# Side-chain changes in a minibinder against a YlxR domain-containing protein

The target is a YlxR domain-containing protein from Actinomycetota.

Target sequence: MNPIRSCIGCRKTGSPDGLMRMVLVDGKVIFDQAQTAPGRGAWVHRKCLKMAIDRQALKWAFRLTAMPDVTDLQKEVSNEMDAKDMKLK

Starting binder: SREERKRRFQALLKEYLEKDIDFATGIAILQMLENGQEPQQIYIDPGNGKDLEVSPATVRRIMREYREIGITVEEADEFGDEFMERLFSQ

A model of the two together, with the target as the first chain:
Amino acid sequence: MNPIRSCIGCRKTGSPDGLMRMVLVDGKVIFDQAQTAPGRGAWVHRKCLKMAIDRQALKWAFRLTAMPDVTDLQKEVSNEMDAKDMKLK
Amino acid sequence: SREERKRRFQALLKEYLEKDIDFATGIAILQMLENGQEPQQIYIDPGNGKDLEVSPATVRRIMREYREIGITVEEADEFGDEFMERLFSQ
């Protein structure tokens, strides 16, 4: 049974299969696709990445006083938006 | 009143954070309540290599506390965002 976790973007529950794990490494939030990296994990639906960044949820999820480096996440947001546009075709 | 619901919700949020129940999980529980879902366990990843279980009994207790306030998800998001911003700006 996969543990049910909450998405930091939409704040709804989901299975780990539908959520992406993120970890904080040297002030930068990165994806942990293998789910093996040590440290506090934050979980998010792929489609909710932009919302999580816009709401500054990553700051609160990782217990920080300032937003971490989210450049890898922002790249994934751009990729997700492009994928949605392709599906509309 | 709205101010009373805000004060009570923010006090609950503080208590939950002290027990490692993060803001997103607290809102997820309120969404389960609004959707009429039965309490079910939720797991939190605190970074010590072991998930923290929020048991069904704990979820049920939190749902009861929310019902006693009469808080909605929309209000909880607003009041919680305000509290978190204040807390992490100190």
């Amino acid at each position: 049974m996969n543990p049910i976790r909450s998405c930091i973007g939409c704040r709804k529950t989901g299975s780990p299969d539908g959520l992406m794990r993120m970890v904080l490494v040297d002030g930068k939030v990165i994806f942990d696709q293998a789910q093996t990296a040590p440290g506090r994990g934050a979980w998010v639906h792929r489609k909710c990445l932009k919302m999580a960044i816009d709401r500054q949820a990553l700051k609160w999820a990782f217990r920080l006083t300032a937003m971490p480096d989210v450049t890898d996440l922002q790249k994934e947001v751009s990729n997700e938006m492009d994928a949605k546009d392709m599906k509309l075709k | 009143s709205r101010e009373e619901r805000k004060r009570r919700f923010q006090a609950l949020l503080k208590e939950y954070l002290e027990k490692d129940i993060d803001f997103a999980t607290g809102i997820a529980i309120l969404q389960m309540l609004e959707n009429g879902q039965e309490p079910q366990q939720i797991y939190i990843d605190p970074g010590n290599g072991k998930d923290l279980e929020v048991s069904p009994a704990t979820v049920r207790r939190i749902m009861r506390e929310y019902r006693e306030i009469g808080i909605t998800v929309e209000e909880a998001d607003e009041f919680g965002d305000e509290f978190m911003e204040r807390l992490f700006s100190q």

Every structure here is computed rather than measured, so each effect on binding is a prediction.

## 1. Positions 42 and 47

We change the binder's I to V at position 42 and G to P at position 47, both in strand 1. I42 rests against target T13, while G47 grazes target G39 and R40. Does predicted binding go up, go down, or stay flat?

Down, so the starting design remains our incumbent, the best so far. The variant cannot be placed reliably on the target, leaving no contacts to explain the loss.

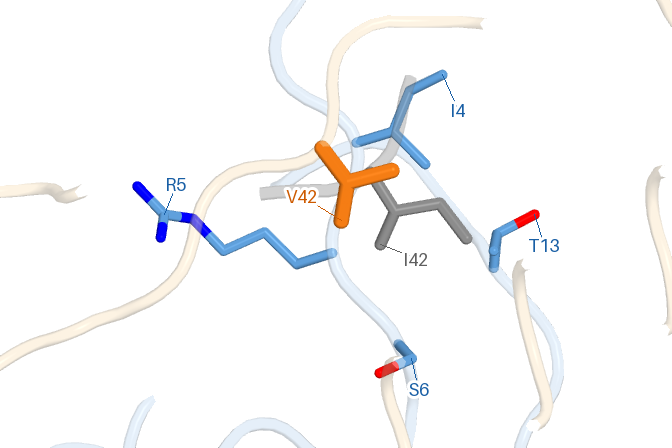
I to V at position 42 near target R5 and T13, with the old side chain gray, the new one orange and target residues blue. These views use one predicted model apiece and draw its polar contacts as dashes; the text follows the consensus of the predictions, so the two can differ.

## 2. Positions 23 and 77

Next come F to E at position 23, in helix 2, and D to N at position 77, in helix 4. F23 lies against target R11 and W60, and D77 forms a salt bridge with R11. Does this variant gain or lose predicted affinity?

It gains a great deal, and both changes carry forward. E23 now bridges to target R11, while N77 hydrogen-bonds to it. The negative charge may be better placed at position 23, though neither change can take sole credit.

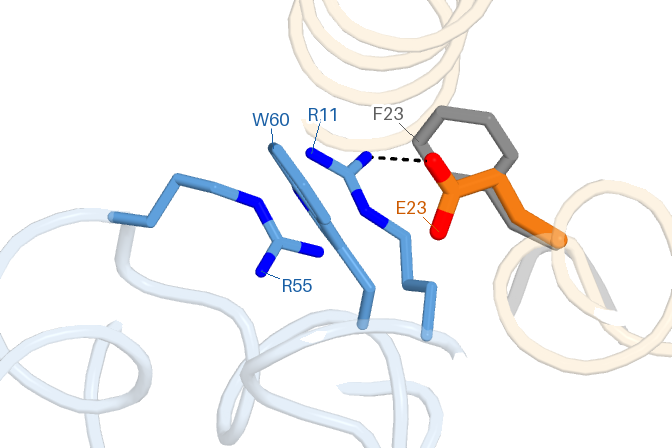
F to E at position 23, with target R11, R55 and W60.

## 3. Position 28

Take A to Q at position 28, in helix 2. The alanine touches target K12 and shares a backbone hydrogen bond with target R11. Is this variant predicted to be a poorer binder than the incumbent?

Yes, far poorer. No dependable bound arrangement emerges. With the backbones so close, there is probably little room for glutamine.

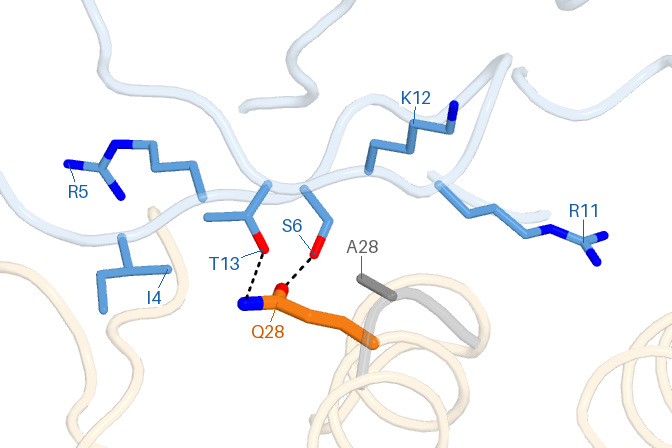
A to Q at position 28, with target R11, K12 and T13.

## 4. Position 24

In the same helix we change A to Y at position 24, where alanine nestles against target I8. Is modelled binding lower or higher?

Much lower. Tyrosine reaches target S6, I8, R11 and A61, but binder N77 and D81 lose close packing with target R11 and R55, respectively. The ring may crowd its neighbours out of position.

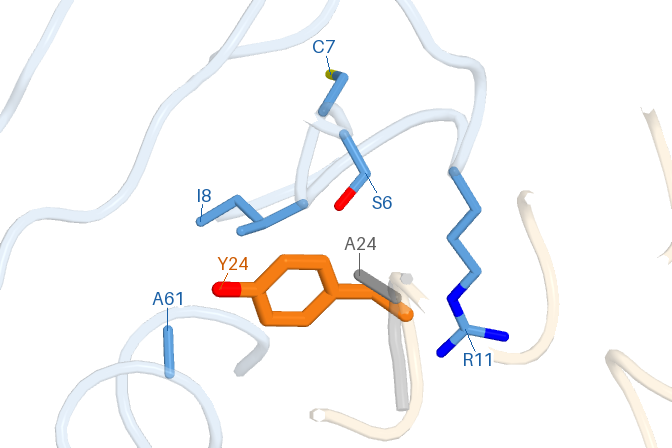
A to Y at position 24, with target S6, I8, R11 and A61.

## 5. Positions 31 and 41

Now pair Q to N at position 31, in helix 2, with Q to P at position 41, in a loop. Q31 hydrogen-bonds to the target backbone at C10 and R11 and touches K12; Q41 brushes target M1 and I4. Should we expect worse binding than the incumbent's?

No, it is predicted to bind better, and both changes stay. N31 keeps the R11 bond and K12 contact, and binder I42 settles against target I4. A shorter amide or a stiffer loop could reduce the cost of ordering the binder.

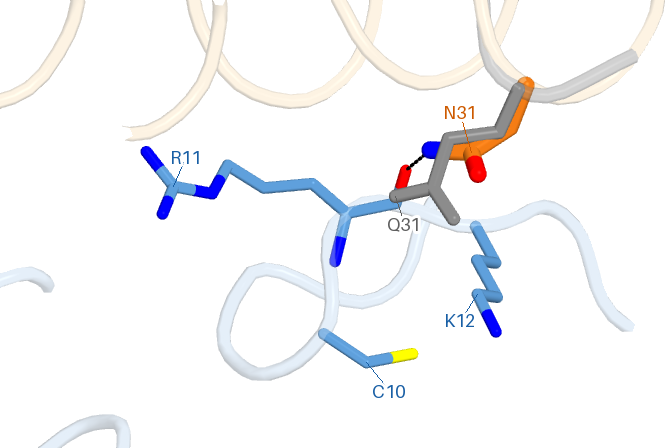
Q to N at position 31, with target C10, R11 and K12.

## 6. Position 46

Consider P to I at position 46, in strand 1, where proline only skims target R40. Up, down, or flat for predicted binding?

Up, and this becomes the incumbent. I46 hardly meets R40 either, but neighbouring binder D45 gains hydrogen bonds to target W43 and the G41 backbone. Isoleucine suits strands, so it may help by positioning D45.

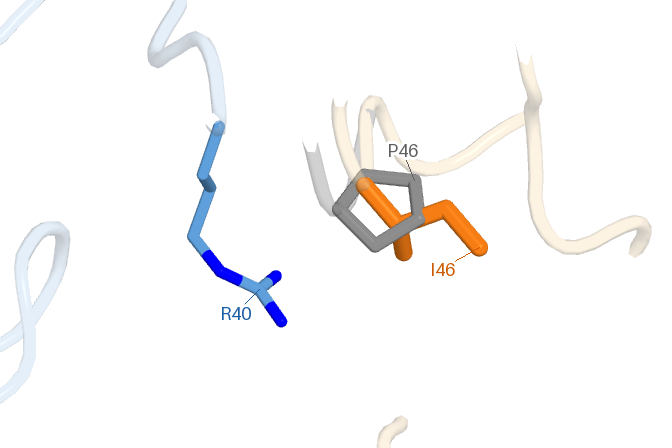
P to I at position 46, with target R40.

## 7. Position 44

Along that strand, try I to Y at position 44. The isoleucine makes only glancing contact with target R5 and R40. Is computed affinity gained or lost?

Lost, by a wide margin. Y44 scarcely reaches R5, while binder E85 loses its salt bridge to target K59. The local contacts do not explain so large a drop.

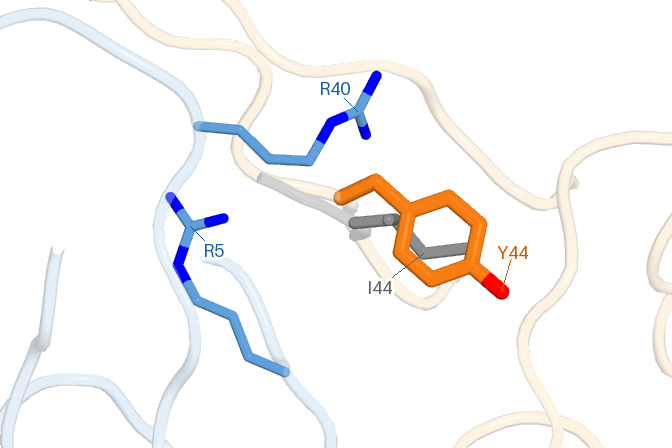
I to Y at position 44, with target R5 and R40.

## 8. Position 81

In helix 4 we change D to W at position 81. The aspartate forms salt bridges with target R11 and R55 and touches W60. Is the variant a poorer predicted binder than the incumbent?

Yes, poorer. Tryptophan still touches W60 and hydrogen-bonds to the R55 backbone, but that apparently cannot replace the charge pairing.

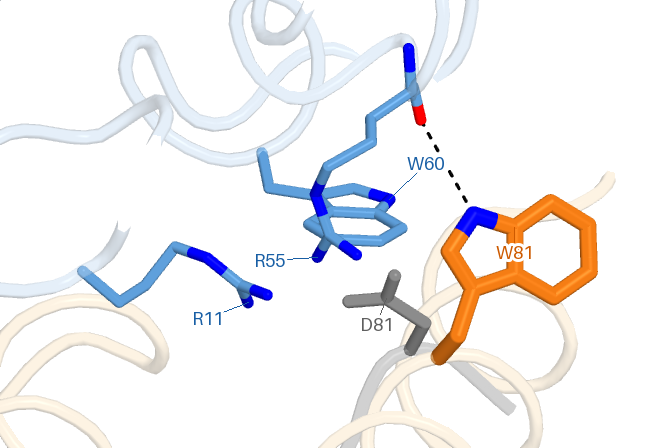
D to W at position 81, with target R11, R55 and W60.

## 9. Positions 48 and 77

Combine N to Y at position 48, in a loop, with N to D at position 77. N48 grazes target G39, and N77 hydrogen-bonds to target R11. Is predicted binding lower or higher afterwards?

Lower. Y48 lies against target P38 and G39, D77 bridges to R11, and binder E23 loses a salt bridge it had with target R55. Acids may be crowding one another around R11, although the tyrosine could equally be responsible.

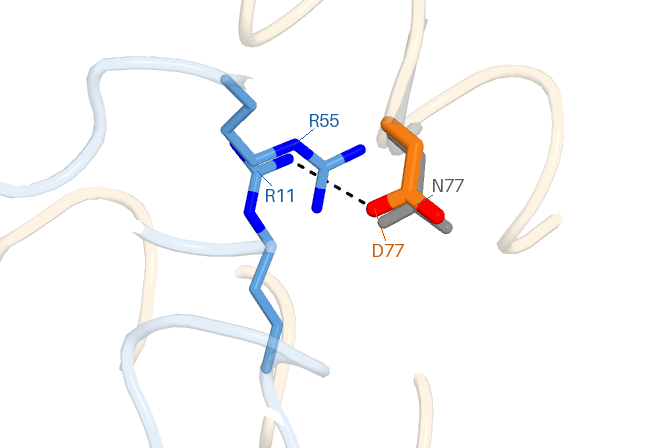
N to D at position 77, with target R11 and R55.

## 10. Positions 23 and 51

Here we have E to P at position 23 and, in strand 2, D to P at position 51. E23 pairs with target R11 and R55, and D51 with target R5. Is this variant expected to bind worse than the incumbent?

Yes, worse. P23 makes no lasting contact and P51 only brushes R5, though binder D45 picks up a salt bridge to that arginine. Removing acids from such a basic interface is a plausible cause.

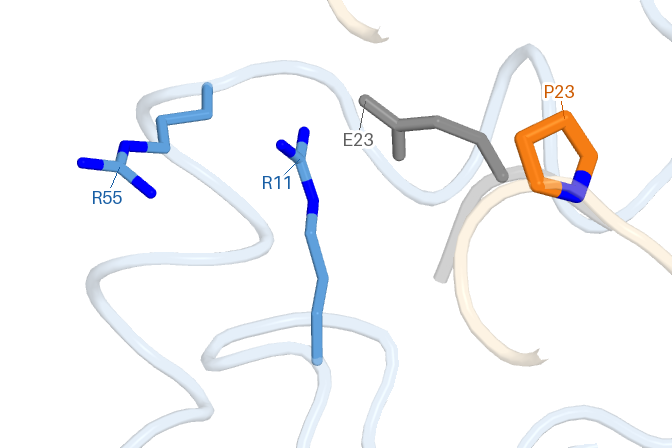
E to P at position 23, with target R11 and R55.

## 11. Positions 43 and 45

In strand 1, take Y to I at position 43 and D to L at position 45. Y43 touches target P3 and pairs backbones with I4; D45 bridges to target R21 and hydrogen-bonds to G41 and W43. Does modelled binding go up, go down, or stay flat?

Sharply down. I43 preserves the tyrosine's contacts, whereas L45 abandons the polar network and leans on target G39 and R40. That points toward the lost aspartate, without isolating it.

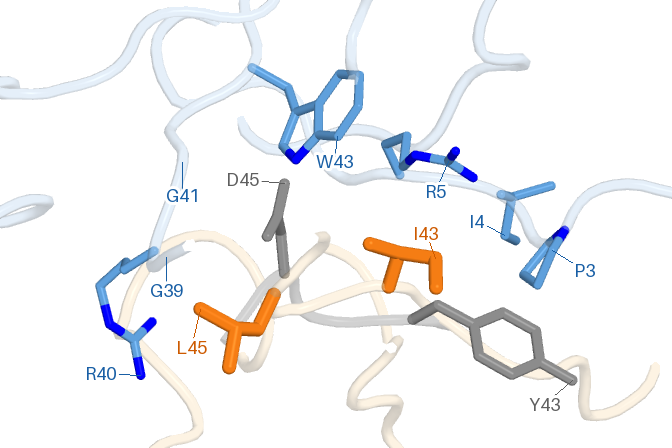
Y to I at position 43 and D to L at position 45, with target P3, I4, G39, R40, G41 and W43.

## 12. Positions 24 and 43

Now try A to R at position 24 with Y to W at position 43. A24 contacts target I8, and Y43 meets target P3 and I4. Does predicted affinity rise or fall?

It falls. Both new residues keep those partners, but binder E23 loses its bridge to target R55, and binder N77 fits less closely against target R11. As with tyrosine, bulk at position 24 may be the trouble, though the tryptophan could contribute.

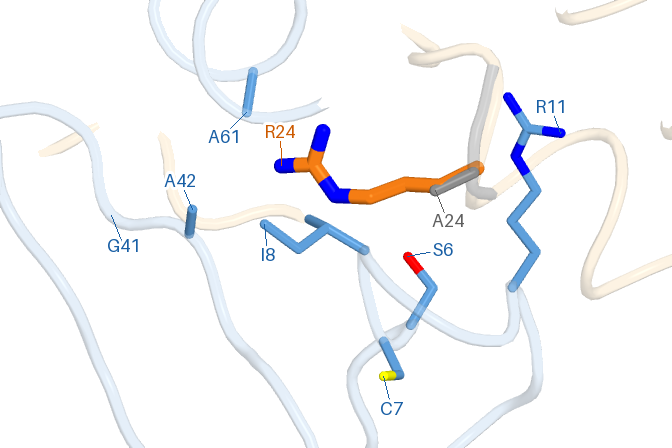
A to R at position 24, with target S6, I8 and R11.

## 13. Position 23

What about E to P at position 23 alone, replacing the glutamate that pairs with target R11 and R55? Is this a poorer predicted binder than the incumbent?

Yes, far poorer. Proline finds no stable partner, and binder D81 and E85 lose their contacts with target W60 and K59, respectively. Both the missing charge and proline's backbone constraints may matter. Why the drop is smaller when position 51 also changes is unclear.

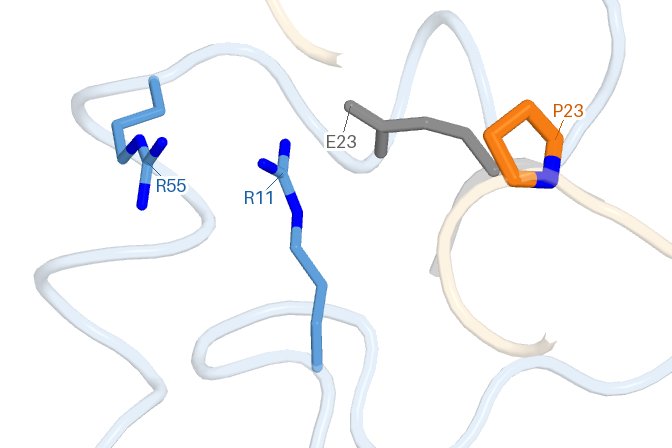
E to P at position 23, beside target R11 and R55.

## 14. Position 84

In helix 4 we change M to P at position 84, where methionine rests on target W60. Is computed binding lower or higher?

Lower. Proline still touches W60, but binder D81 no longer does, and binder E23 loses its bridge to target R55. Lacking a backbone amide hydrogen, proline probably distorts the helix.

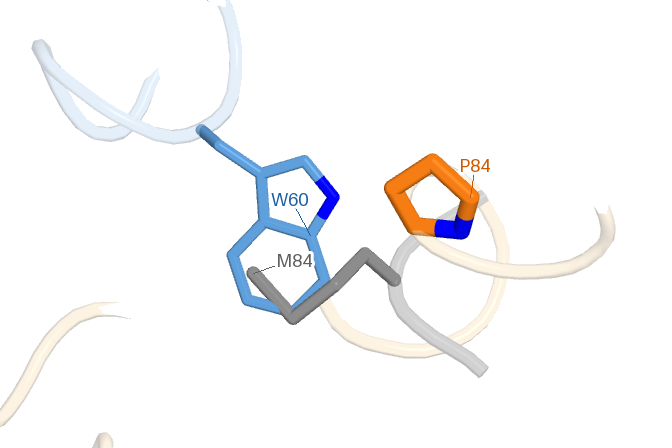
M to P at position 84, with target W60.

## 15. Positions 23 and 84

Join E to P at position 23 with M to Q at position 84. E23 bridges to target R11 and R55, and M84 lies against target W60. Should this variant bind worse than the incumbent in the model?

Yes, much worse. Q84 hydrogen-bonds to target R11 and W60, and P23 touches W60, but the E23 salt bridges are gone. The proline alone already causes a large drop, so glutamine's own effect is uncertain.

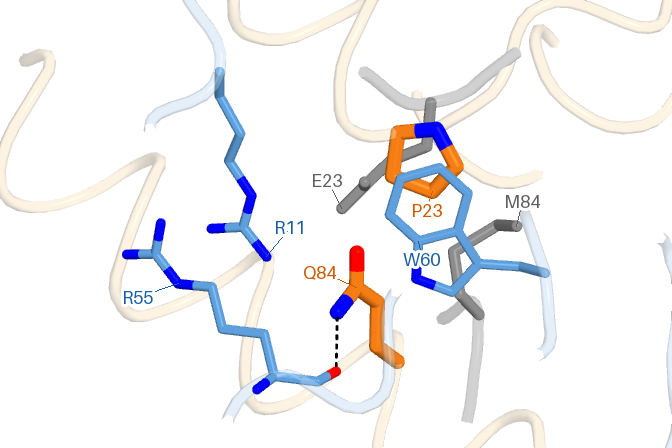
E to P at position 23 and M to Q at position 84, with target R11, R55 and W60.

## 16. Position 88

Near the end of helix 4, take F to V at position 88. The ring sits against target W60 and R63. Is predicted binding up, down, or flat?

Flat, and the incumbent stays. Valine reaches the same partners, suggesting that a smaller hydrophobic side chain suffices. Binder E23 loses its bridge to target R55 here too, so that loss alone is unlikely to explain the earlier drops.

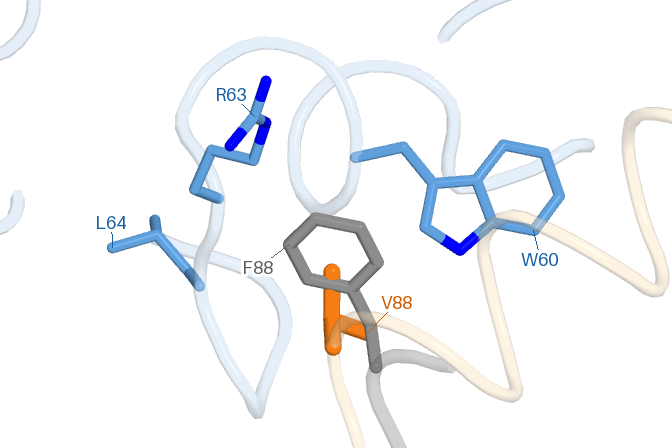
F to V at position 88, with target W60, R63 and L64.

## 17. Positions 47 and 85

Consider G to P at position 47 with E to D at position 85, in helix 4. G47 skims target G39 and R40, and E85 bridges to target K59. Does the variant gain or lose modelled affinity?

It loses affinity. P47 presses against R40, binder D45 loses its hydrogen bonds to target G41, and D85 no longer pairs with K59. A distorted strand, a shorter acid, or both could be responsible.

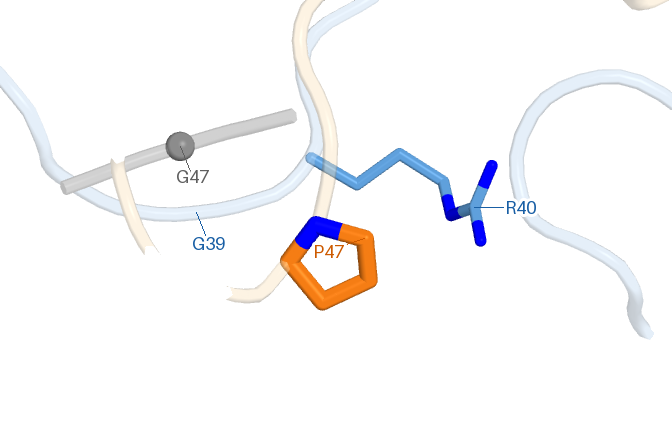
G to P at position 47 near target G39 and R40, with the old binder laid onto the new pose.

## 18. Positions 51 and 81

We change D to G at position 51 and D to E at position 81. D51 pairs with target R5, and D81 with target R11 and R55. Is the variant predicted to be poorer than the incumbent?

Yes, considerably poorer. G51 loses hold of the target, E81 keeps R55 but not R11, and binder D45 loses its hydrogen bonds to target G41. Weaker charge pairing is a likely cause, though we cannot divide it between the changes.

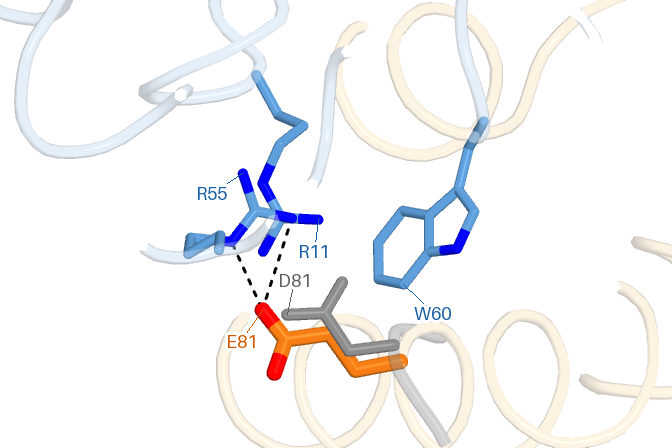
D to E at position 81, with target R11, R55 and W60.

## What this target wants from a binder

The best design is variant 6, predicted to bind far better than the start. It carries F to E at position 23, Q to N at 31, Q to P at 41, P to I at 46 and D to N at 77.

Final binder: SREERKRRFQALLKEYLEKDIDEATGIAILNMLENGQEPQPIYIDIGNGKDLEVSPATVRRIMREYREIGITVEEANEFGDEFMERLFSQ

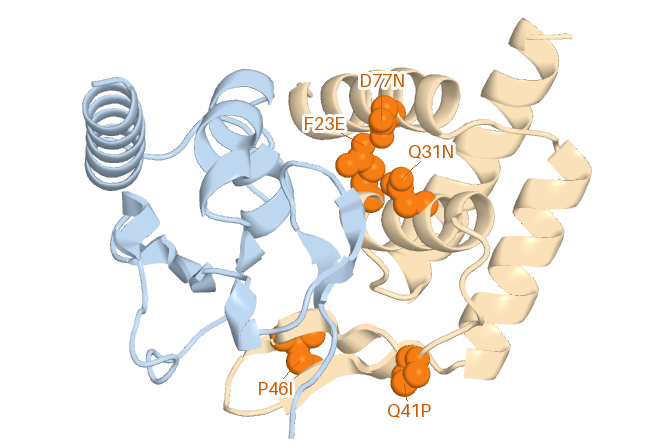
The final complex, with the target pale blue, the binder pale orange and the side chains that differ from the start as orange spheres.

The predictions favor well-placed acids facing the target's basic residues. Binder E23 and D81 engage target R11 and R55, with neutral N77 alongside, while binder D51 and E85 meet target R5 and K59. In strand 1, they favor Y43 pairing backbones with target I4, and D45, flanked by isoleucines, engaging target R21, G41 and W43. They also favor small alanines at binder positions 24 and 28, and hydrophobic side chains at 84 and 88 against target W60, with either phenylalanine or valine serving at 88.

They argue against bulk at binder positions 24 and 28, tyrosine at 44, tryptophan at 81, and proline at 23, 84 and possibly 47. Extra contacts are not expected to help when they come at the expense of the polar networks around target R11 and binder D45.